The target was a bacterial protein containing a DUF1905 domain. Its binding site spread across several β-strands and their adjoining loops, with helical segments alongside.

Target sequence: MQTFEAVIRDAGHGGAYVEIPAEVLTALGGGARIPVQATFDGVPYRGSVVSMGGCQALGLLKGIRSRLTKSPGDTVTVTVTRDTAERTVEIPPDLAEALDDAGLRAAFERLSYSRRREHVTAVLGAKKPETRTRRIGKTLSLLRDA

The starting design was a 71-residue minibinder: DLIMTKKQYRDLKKLQFRLKFFSQMIDDLLEERDEEGPSPEIEAYLAENRKKYAKVKKRYDALMEEIIAGN

Computed backbone of the complex, before any changes:
């Protein structure tokens, strides 16, 4: 967890952000986009540190600024921790076994979150066992054809 | 190889910053909505940031047309 004080900067058009100090950026591990769990004067905020305009910036929603009664030009105490939570789709055991048996687990995991969720939802939504088996087969077939 | 005035360059950099800023705010809100479900607050923030992005995009596109026309 990294703690620093920052001046709230005006992004234009009602947006606001803080710049991340170089030493804090190094501690976060760098990168073009760093998901973070942060606080602004103790108020929690989940966002991303992004490289833009020659600086590393973390946006600050208007609703949070209003709760703090702060505006661009004011100082805020910031805490940040790299957000390592992964967006995952829990794979049902029967689909997972079928993917593993076919050697397609890696191909499935390379799909986007949205596509993985679509396949899992289709399998879970089957009311009859034979429909569920067919939909699992459909997923395998589509992965082989990709 | 595009040639532009110093003012056009400064304006382009400002608009690029704002596009990236509002795009990132939208992405973070979409991720929050995906994880926690929709809410009136999140939808209001999305609508607000999308409107701001669109205004900046119009200005960016107009500036790029002006720059290209001069080359």
């Amino acid at each position: 967890m990294q703690t620093f004080e920052a001046v709230i900067r005006d992004a234009g058009h009602g947006g606001a952000y803080v710049e991340i100090p170089a030493e804090v950026l190094t501690a976060l591990g760098g990168g073009a986009r760093i998901p973070v769990q942060a606080t602004f004067d103790g108020v929690p905020y989940r966002g991303s540190v992004v490289s833009m305009g020659g600086c590393q910036a973390l946006g600050l929603l208007k609703g949070i600024r209003s709760r703090l009664t702060k505006s661009p030009g004011d100082t805020v105490t910031v805490t940040v921790t790299r957000d390592t939570a992964e967006r995952t789709v829990e794979i049902p055991p029967d689909l997972a076994e079928a993917l593993d048996d076919a050697g397609l687990r890696a191909a499935f995991e390379r799909l986007s979150y949205s596509r993985r969720r679509e396949h899992v939802t289709a399998v879970l939504g089957a009311k009859k066992p034979e429909t569920r088996t067919r939909r699992i087969g459909k997923t395998l077939s589509l992965l082989r054809d990709a | 190889d595009l040639i532009m005035t110093k003012k056009q360059y400064r304006d382009l950099k400002k608009l690029q910053f704002r596009l990236k800023f509002f795009s990132q705010m939208i992405d973070d809100l979409l991720e929050e909505r995906d994880e926690e479900g929709p809410s009136p607050e999140i939808e209001a923030y999305l609508a607000e940031n999308r409107k701001k992005y669109a205004k900046v995009k119009k200005r960016y596109d107009a500036l790029m047309e002006e720059i290209i026309a001069g080359n």

The binder's first helix laid Phe17, Phe21 and Met25 on a surface formed by target Ala11, Met52, Gly59 and Leu61, while its second helix reached target His13 and Gly63. Every structure and outcome described here was computed, not measured. Each variant was compared with the template, meaning the best design up to that point.

The first swap, R18H, replaced an arginine that hydrogen-bonded to the backbone of target Ala11 and rested against target His13. Predicted binding was reduced, and the binder could not be placed reliably. Histidine may have been too short or rigid to reach that backbone.

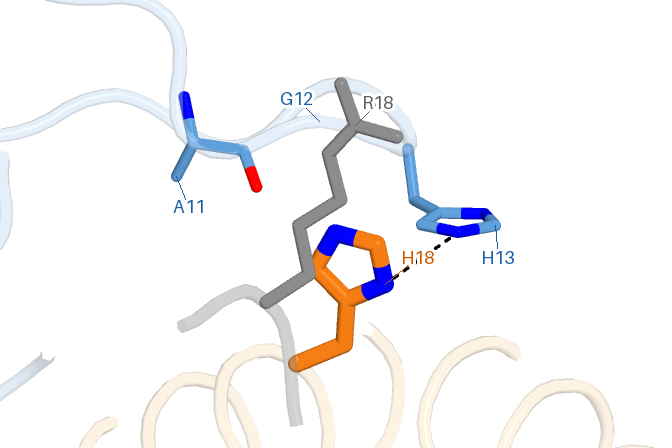
R18H beside target Ala11, Gly12 and His13, with the old side chain gray, the new one orange and target residues blue. Here and below, any dashes link polar atoms that lie close in one sampled model; the discussion ignores those that don't recur across predictions.

R18Q put glutamine in place of the same arginine. Predicted affinity was higher, and this became the template. Gln18 kept the bond to target Ala11 but gave up the packing against His13, suggesting that a flexible hydrogen-bonding group mattered more here than bulk or charge.

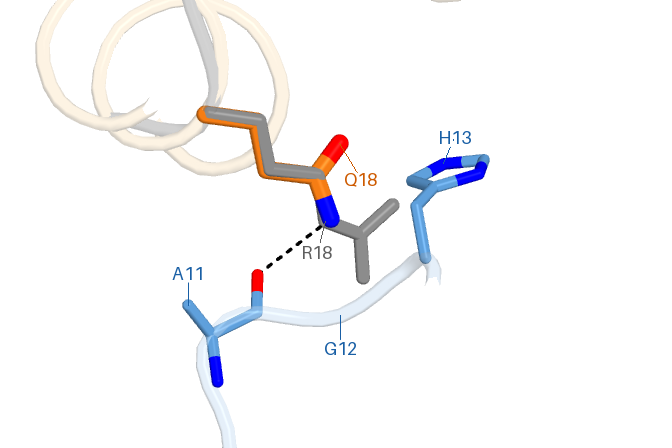
R18Q near target Ala11, Gly12 and His13, with the old binder laid onto the new pose.

F21W and D27Y came together. Binder Phe21 sat among target Ala11, Gly15, Ala16, Met52 and Gly59, and binder Asp27 formed a salt bridge with target Arg115. Predicted binding was sharply reduced, leaving no dependable model of the complex. Crowding by the larger ring or loss of the charge pair could have been responsible.

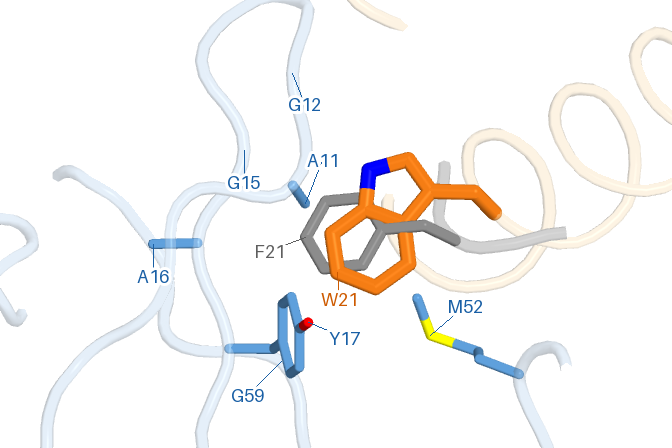
F21W among target Ala11, Gly15, Ala16, Met52 and Gly59.

Q24W and V56Q changed residues that touched target Val50 and His13, respectively. Predicted binding was essentially unchanged, so neither was kept. Trp24 hydrogen-bonded to target Ser48 and spread over the neighbouring strands, and Gln56 bonded to target His13. Binder Gln18 lost its backbone bond, however, which may have offset these gains.

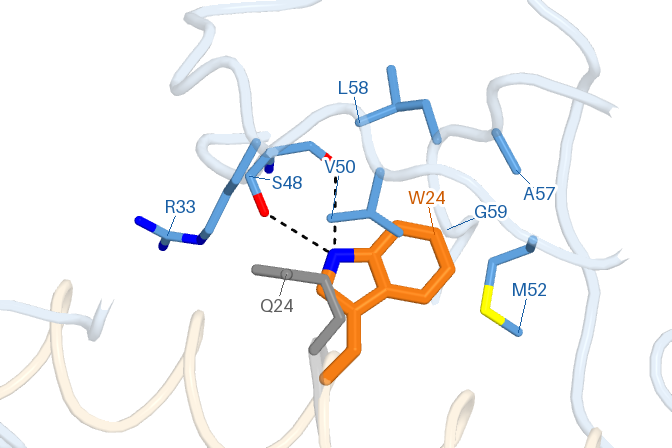
Q24W with target Ser48, Val50, Met52 and Ala57 through Gly59.

L29W enlarged a leucine that lay against target Leu61. The swap was predicted to destabilize the complex, and no trustworthy arrangement emerged. The contact between the leucines probably left too little room for an indole.

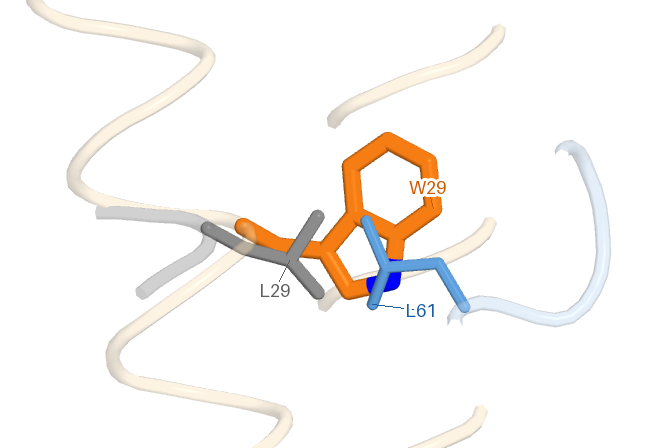
L29W next to target Leu61.

On the second helix, R59N removed an arginine that hydrogen-bonded to target His13. Predicted affinity stayed about level, and the template was retained. Asn59 only grazed the histidine, so that bond seemed dispensable.

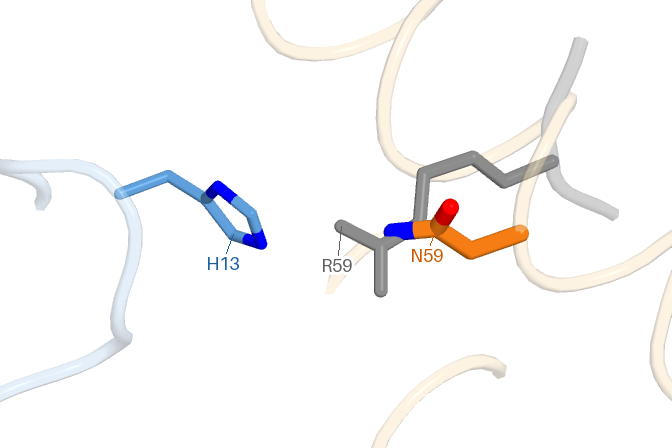
R59N next to target His13.

The next variant combined F17K and D34M. Binder Phe17 covered target Ala11, Tyr17 and Met52, while binder Asp34 bonded to target Ser114 and touched Arg117. Predicted affinity was lower, with the binder's position uncertain. A charge on a hydrophobic patch was a plausible cause, though the swaps could not be separated.

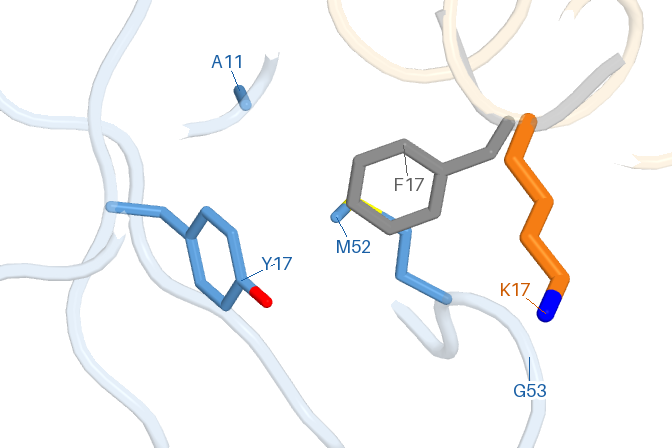
F17K with target Ala11, Tyr17, Met52 and Gly53.

F21W was then made alone, at the phenylalanine lodged between target Met52 and the surrounding alanines and glycines. It was expected to reduce affinity severely, again without a reliable bound structure. Tryptophan alone was therefore enough for a large loss, probably because a surface made mostly of backbone could not yield to it.

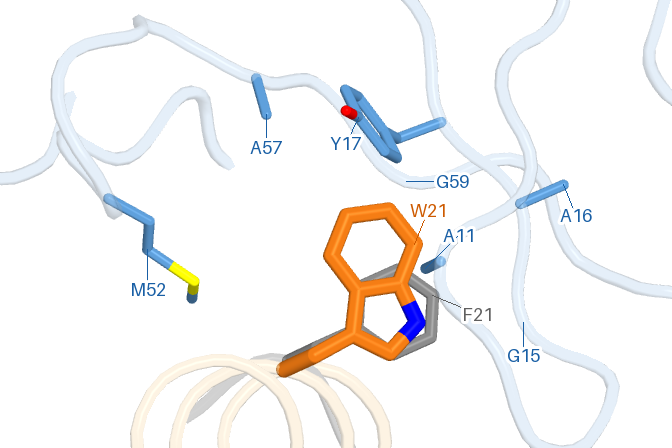
F21W with target Ala11, Gly15, Ala16, Tyr17, Met52, Ala57 and Gly59.

K20W was paired with R59Q. Binder Lys20 bonded to the backbone of target Ser51 and leaned on Met52, and binder Arg59 bonded to target His13. The pair left predicted binding about the same and was dropped. Trp20 still met target Met52 and Gln59 scarcely reached His13, so neither original hydrogen bond appeared essential.

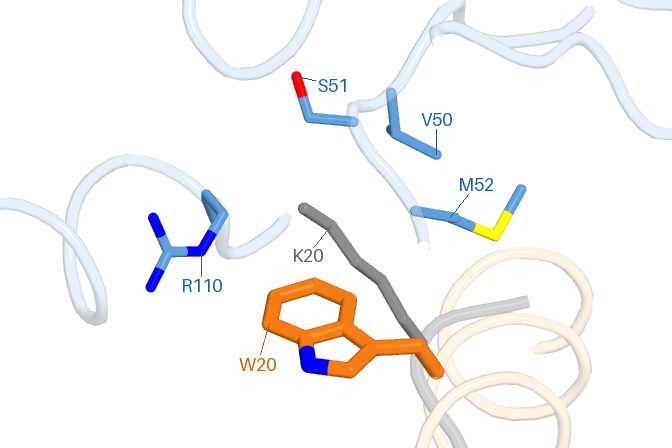
K20W near target Val50, Ser51, Met52 and Arg110.

I26Y and E32M altered first-helix residues that had no consistent contact with the target. Together they were predicted to stabilize the complex, and both entered the template. Tyr26 lay against target Arg115 and hydrogen-bonded to Glu118, while Met32 reached target Leu61 and Ile64. Binder Asp28 also shifted from target Arg33 and the Ser48 backbone toward target Tyr45 and Leu61. The wider interface probably helped, though either swap could have supplied the gain.

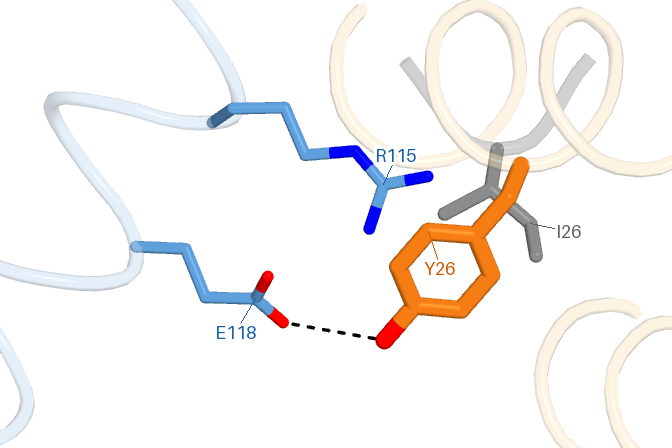
I26Y beside target Arg115 and Glu118.

Y26Q replaced the tyrosine that now engaged target Arg115 and Glu118. Predicted affinity fell. Gln26 still touched the arginine but made no bond to the glutamate, suggesting that the tyrosine's ring and far-reaching hydroxyl had contributed.

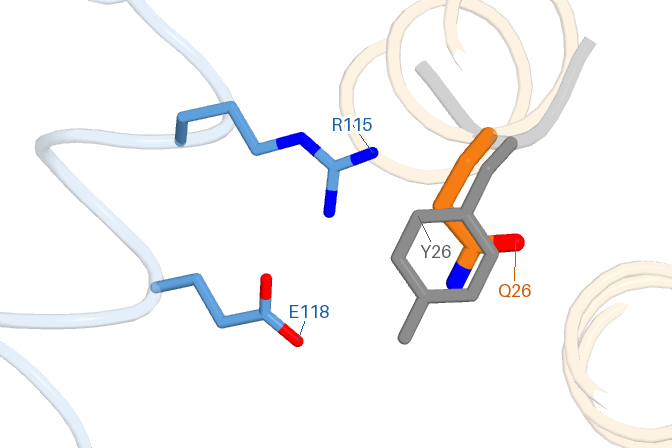
Y26Q beside target Arg115 and Glu118.

Y45E changed the binder's own Tyr45, which rested on target Lys62 and Gly63. Predicted binding was improved, and the swap was carried forward. Glu45 only brushed those residues, so direct contacts did not explain the gain. A negative charge near the lysine may have been favorable.

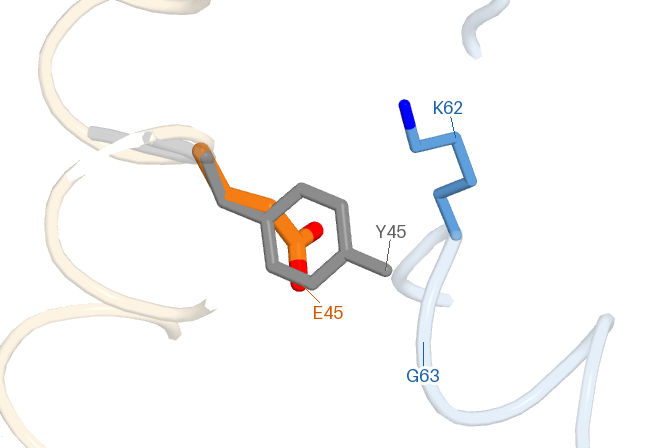
Y45E near target Lys62 and Gly63.

D28V removed an aspartate that hydrogen-bonded to target Tyr45 and touched Leu61. This was expected to reduce affinity. Val28 retained both neighbours but lost the hydrogen bond, which suggested that the position needed a polar group.

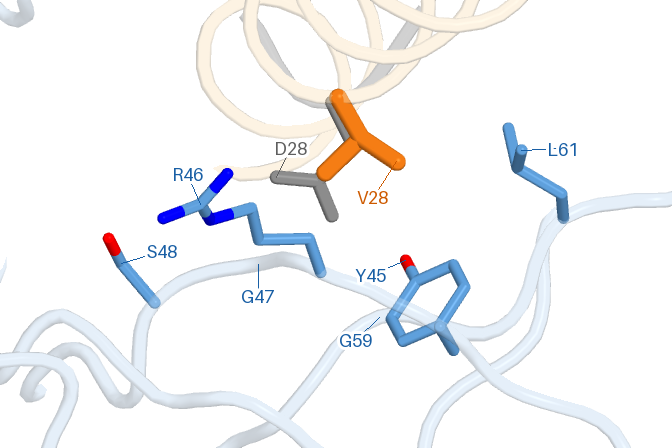
D28V with target Tyr45 through Ser48, Gly59 and Leu61.

Y26R and D27L changed adjacent residues: Tyr26 engaged target Arg115 and Glu118, and Asp27 bonded to target Ser112 and formed a salt bridge with Arg115. The variant had lower predicted affinity. Neither new side chain held a lasting contact, perhaps because removing an acid and adding a base made this patch unsuitable for the target arginine.

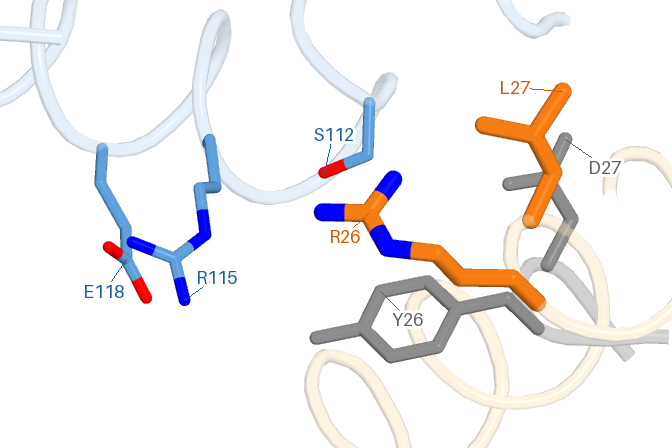
Y26R and D27L near target Ser112, Arg115 and Glu118.

E31D shortened a glutamate that formed salt bridges with target Arg46 and Arg87 and bonded to Ser114. Predicted binding was reduced. Asp31 kept the latter partners but lost Arg46. Since the charge was the same, reach was the likely difference.

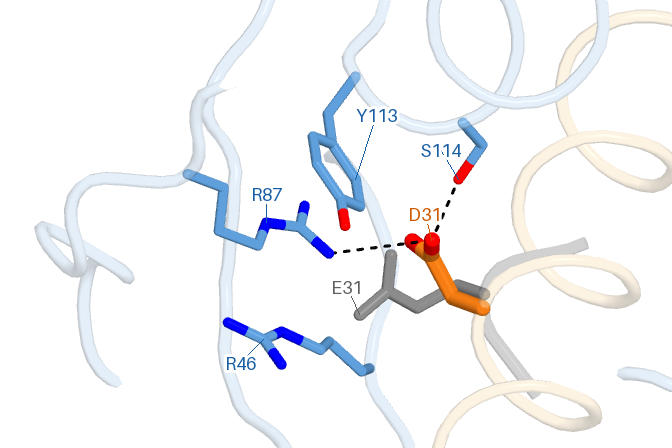
E31D with target Arg46, Arg87, Tyr113 and Ser114.

F17V took away the ring covering target Ala11, Tyr17 and Met52. The complex was predicted to be less stable. Val17 reached only Met52, and binder Lys20 lost its hold on target Val50 through Met52. As the earlier lysine variant had hinted, this patch seemed to need a broad hydrophobic side chain.

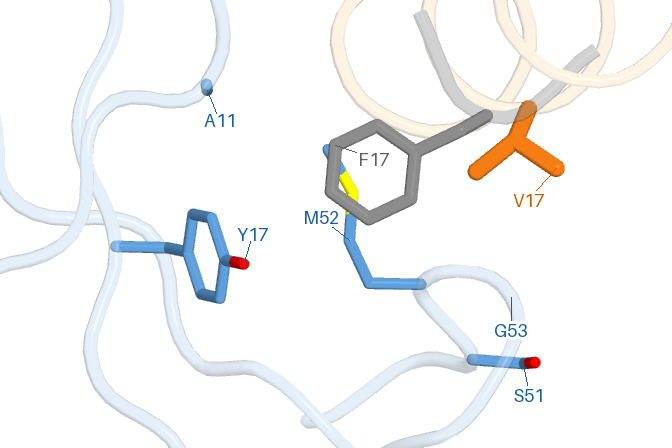
F17V with target Ala11, Tyr17, Ser51, Met52 and Gly53.

E48F replaced a second-helix glutamate that formed a salt bridge with target Lys62. The swap was expected to enhance affinity and was kept. Phe48 lay against target Gly14 and Lys62, and binder Gln18 gained a bond to target His13. Covering the glycine and the lysine's aliphatic stem was probably worth more than an exposed charge pair.

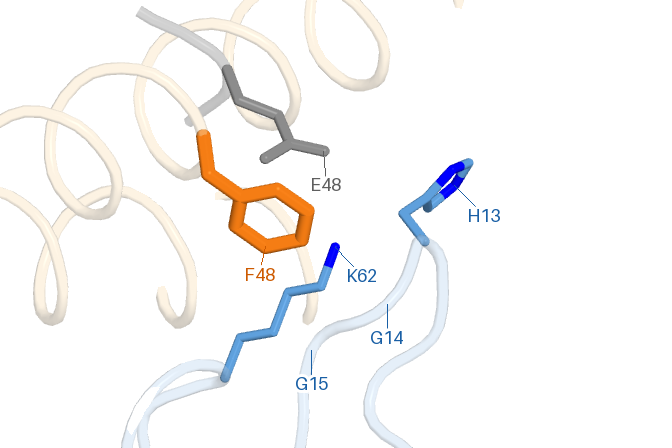
E48F beside target His13, Gly14, Gly15 and Lys62.

That variant was the best overall, carrying R18Q, I26Y, E32M, Y45E and E48F. Its predicted binding was greatly improved over the start, and its interface was modelled with confidence.

Final sequence: DLIMTKKQYRDLKKLQFQLKFFSQMYDDLLEMRDEEGPSPEIEAELAFNRKKYAKVKKRYDALMEEIIAGN

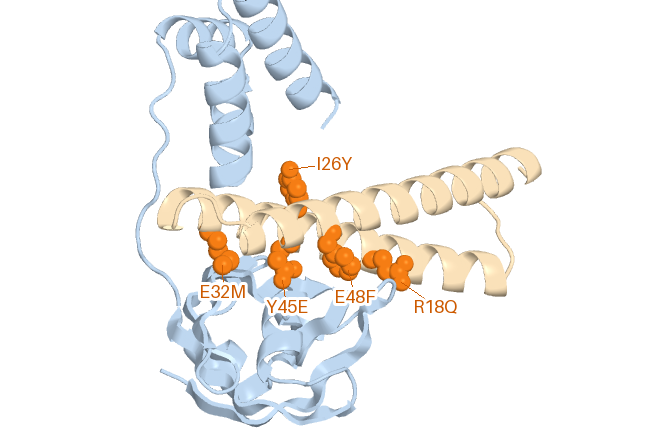
The final complex, with the target pale blue, the binder pale orange and side chains that differ from the start as orange spheres.

For this target, the predictions favored a closely fitted hydrophobic core on the binder's first helix: phenylalanines at 17 and 21 over target Ala11 and Met52, with Met25 and Leu29 against target Leu61. Beside it, they preferred glutamine at 18 for the target backbone, phenylalanine at 48 against target Gly14 and Lys62, and glutamate at 45, which finally bonded to the backbone of target Gly63. Tyrosine was favored at 26, although its contacts did not persist in the final model. Its companion Met32 ended up against target Tyr45 but was never tested alone.

The predictions also favored acidic side chains facing the target's arginines and polar groups: Asp28 for hydrogen bonding, the full length of Glu31, and probably Asp27 and Asp34, which were changed only alongside other swaps. Swaps at binder positions 20, 24, 56 and 59 made little difference. The choices to avoid were tryptophan at 21 or 29, histidine at 18, a small or probably a charged residue at 17, and removing or shortening those first-helix acids.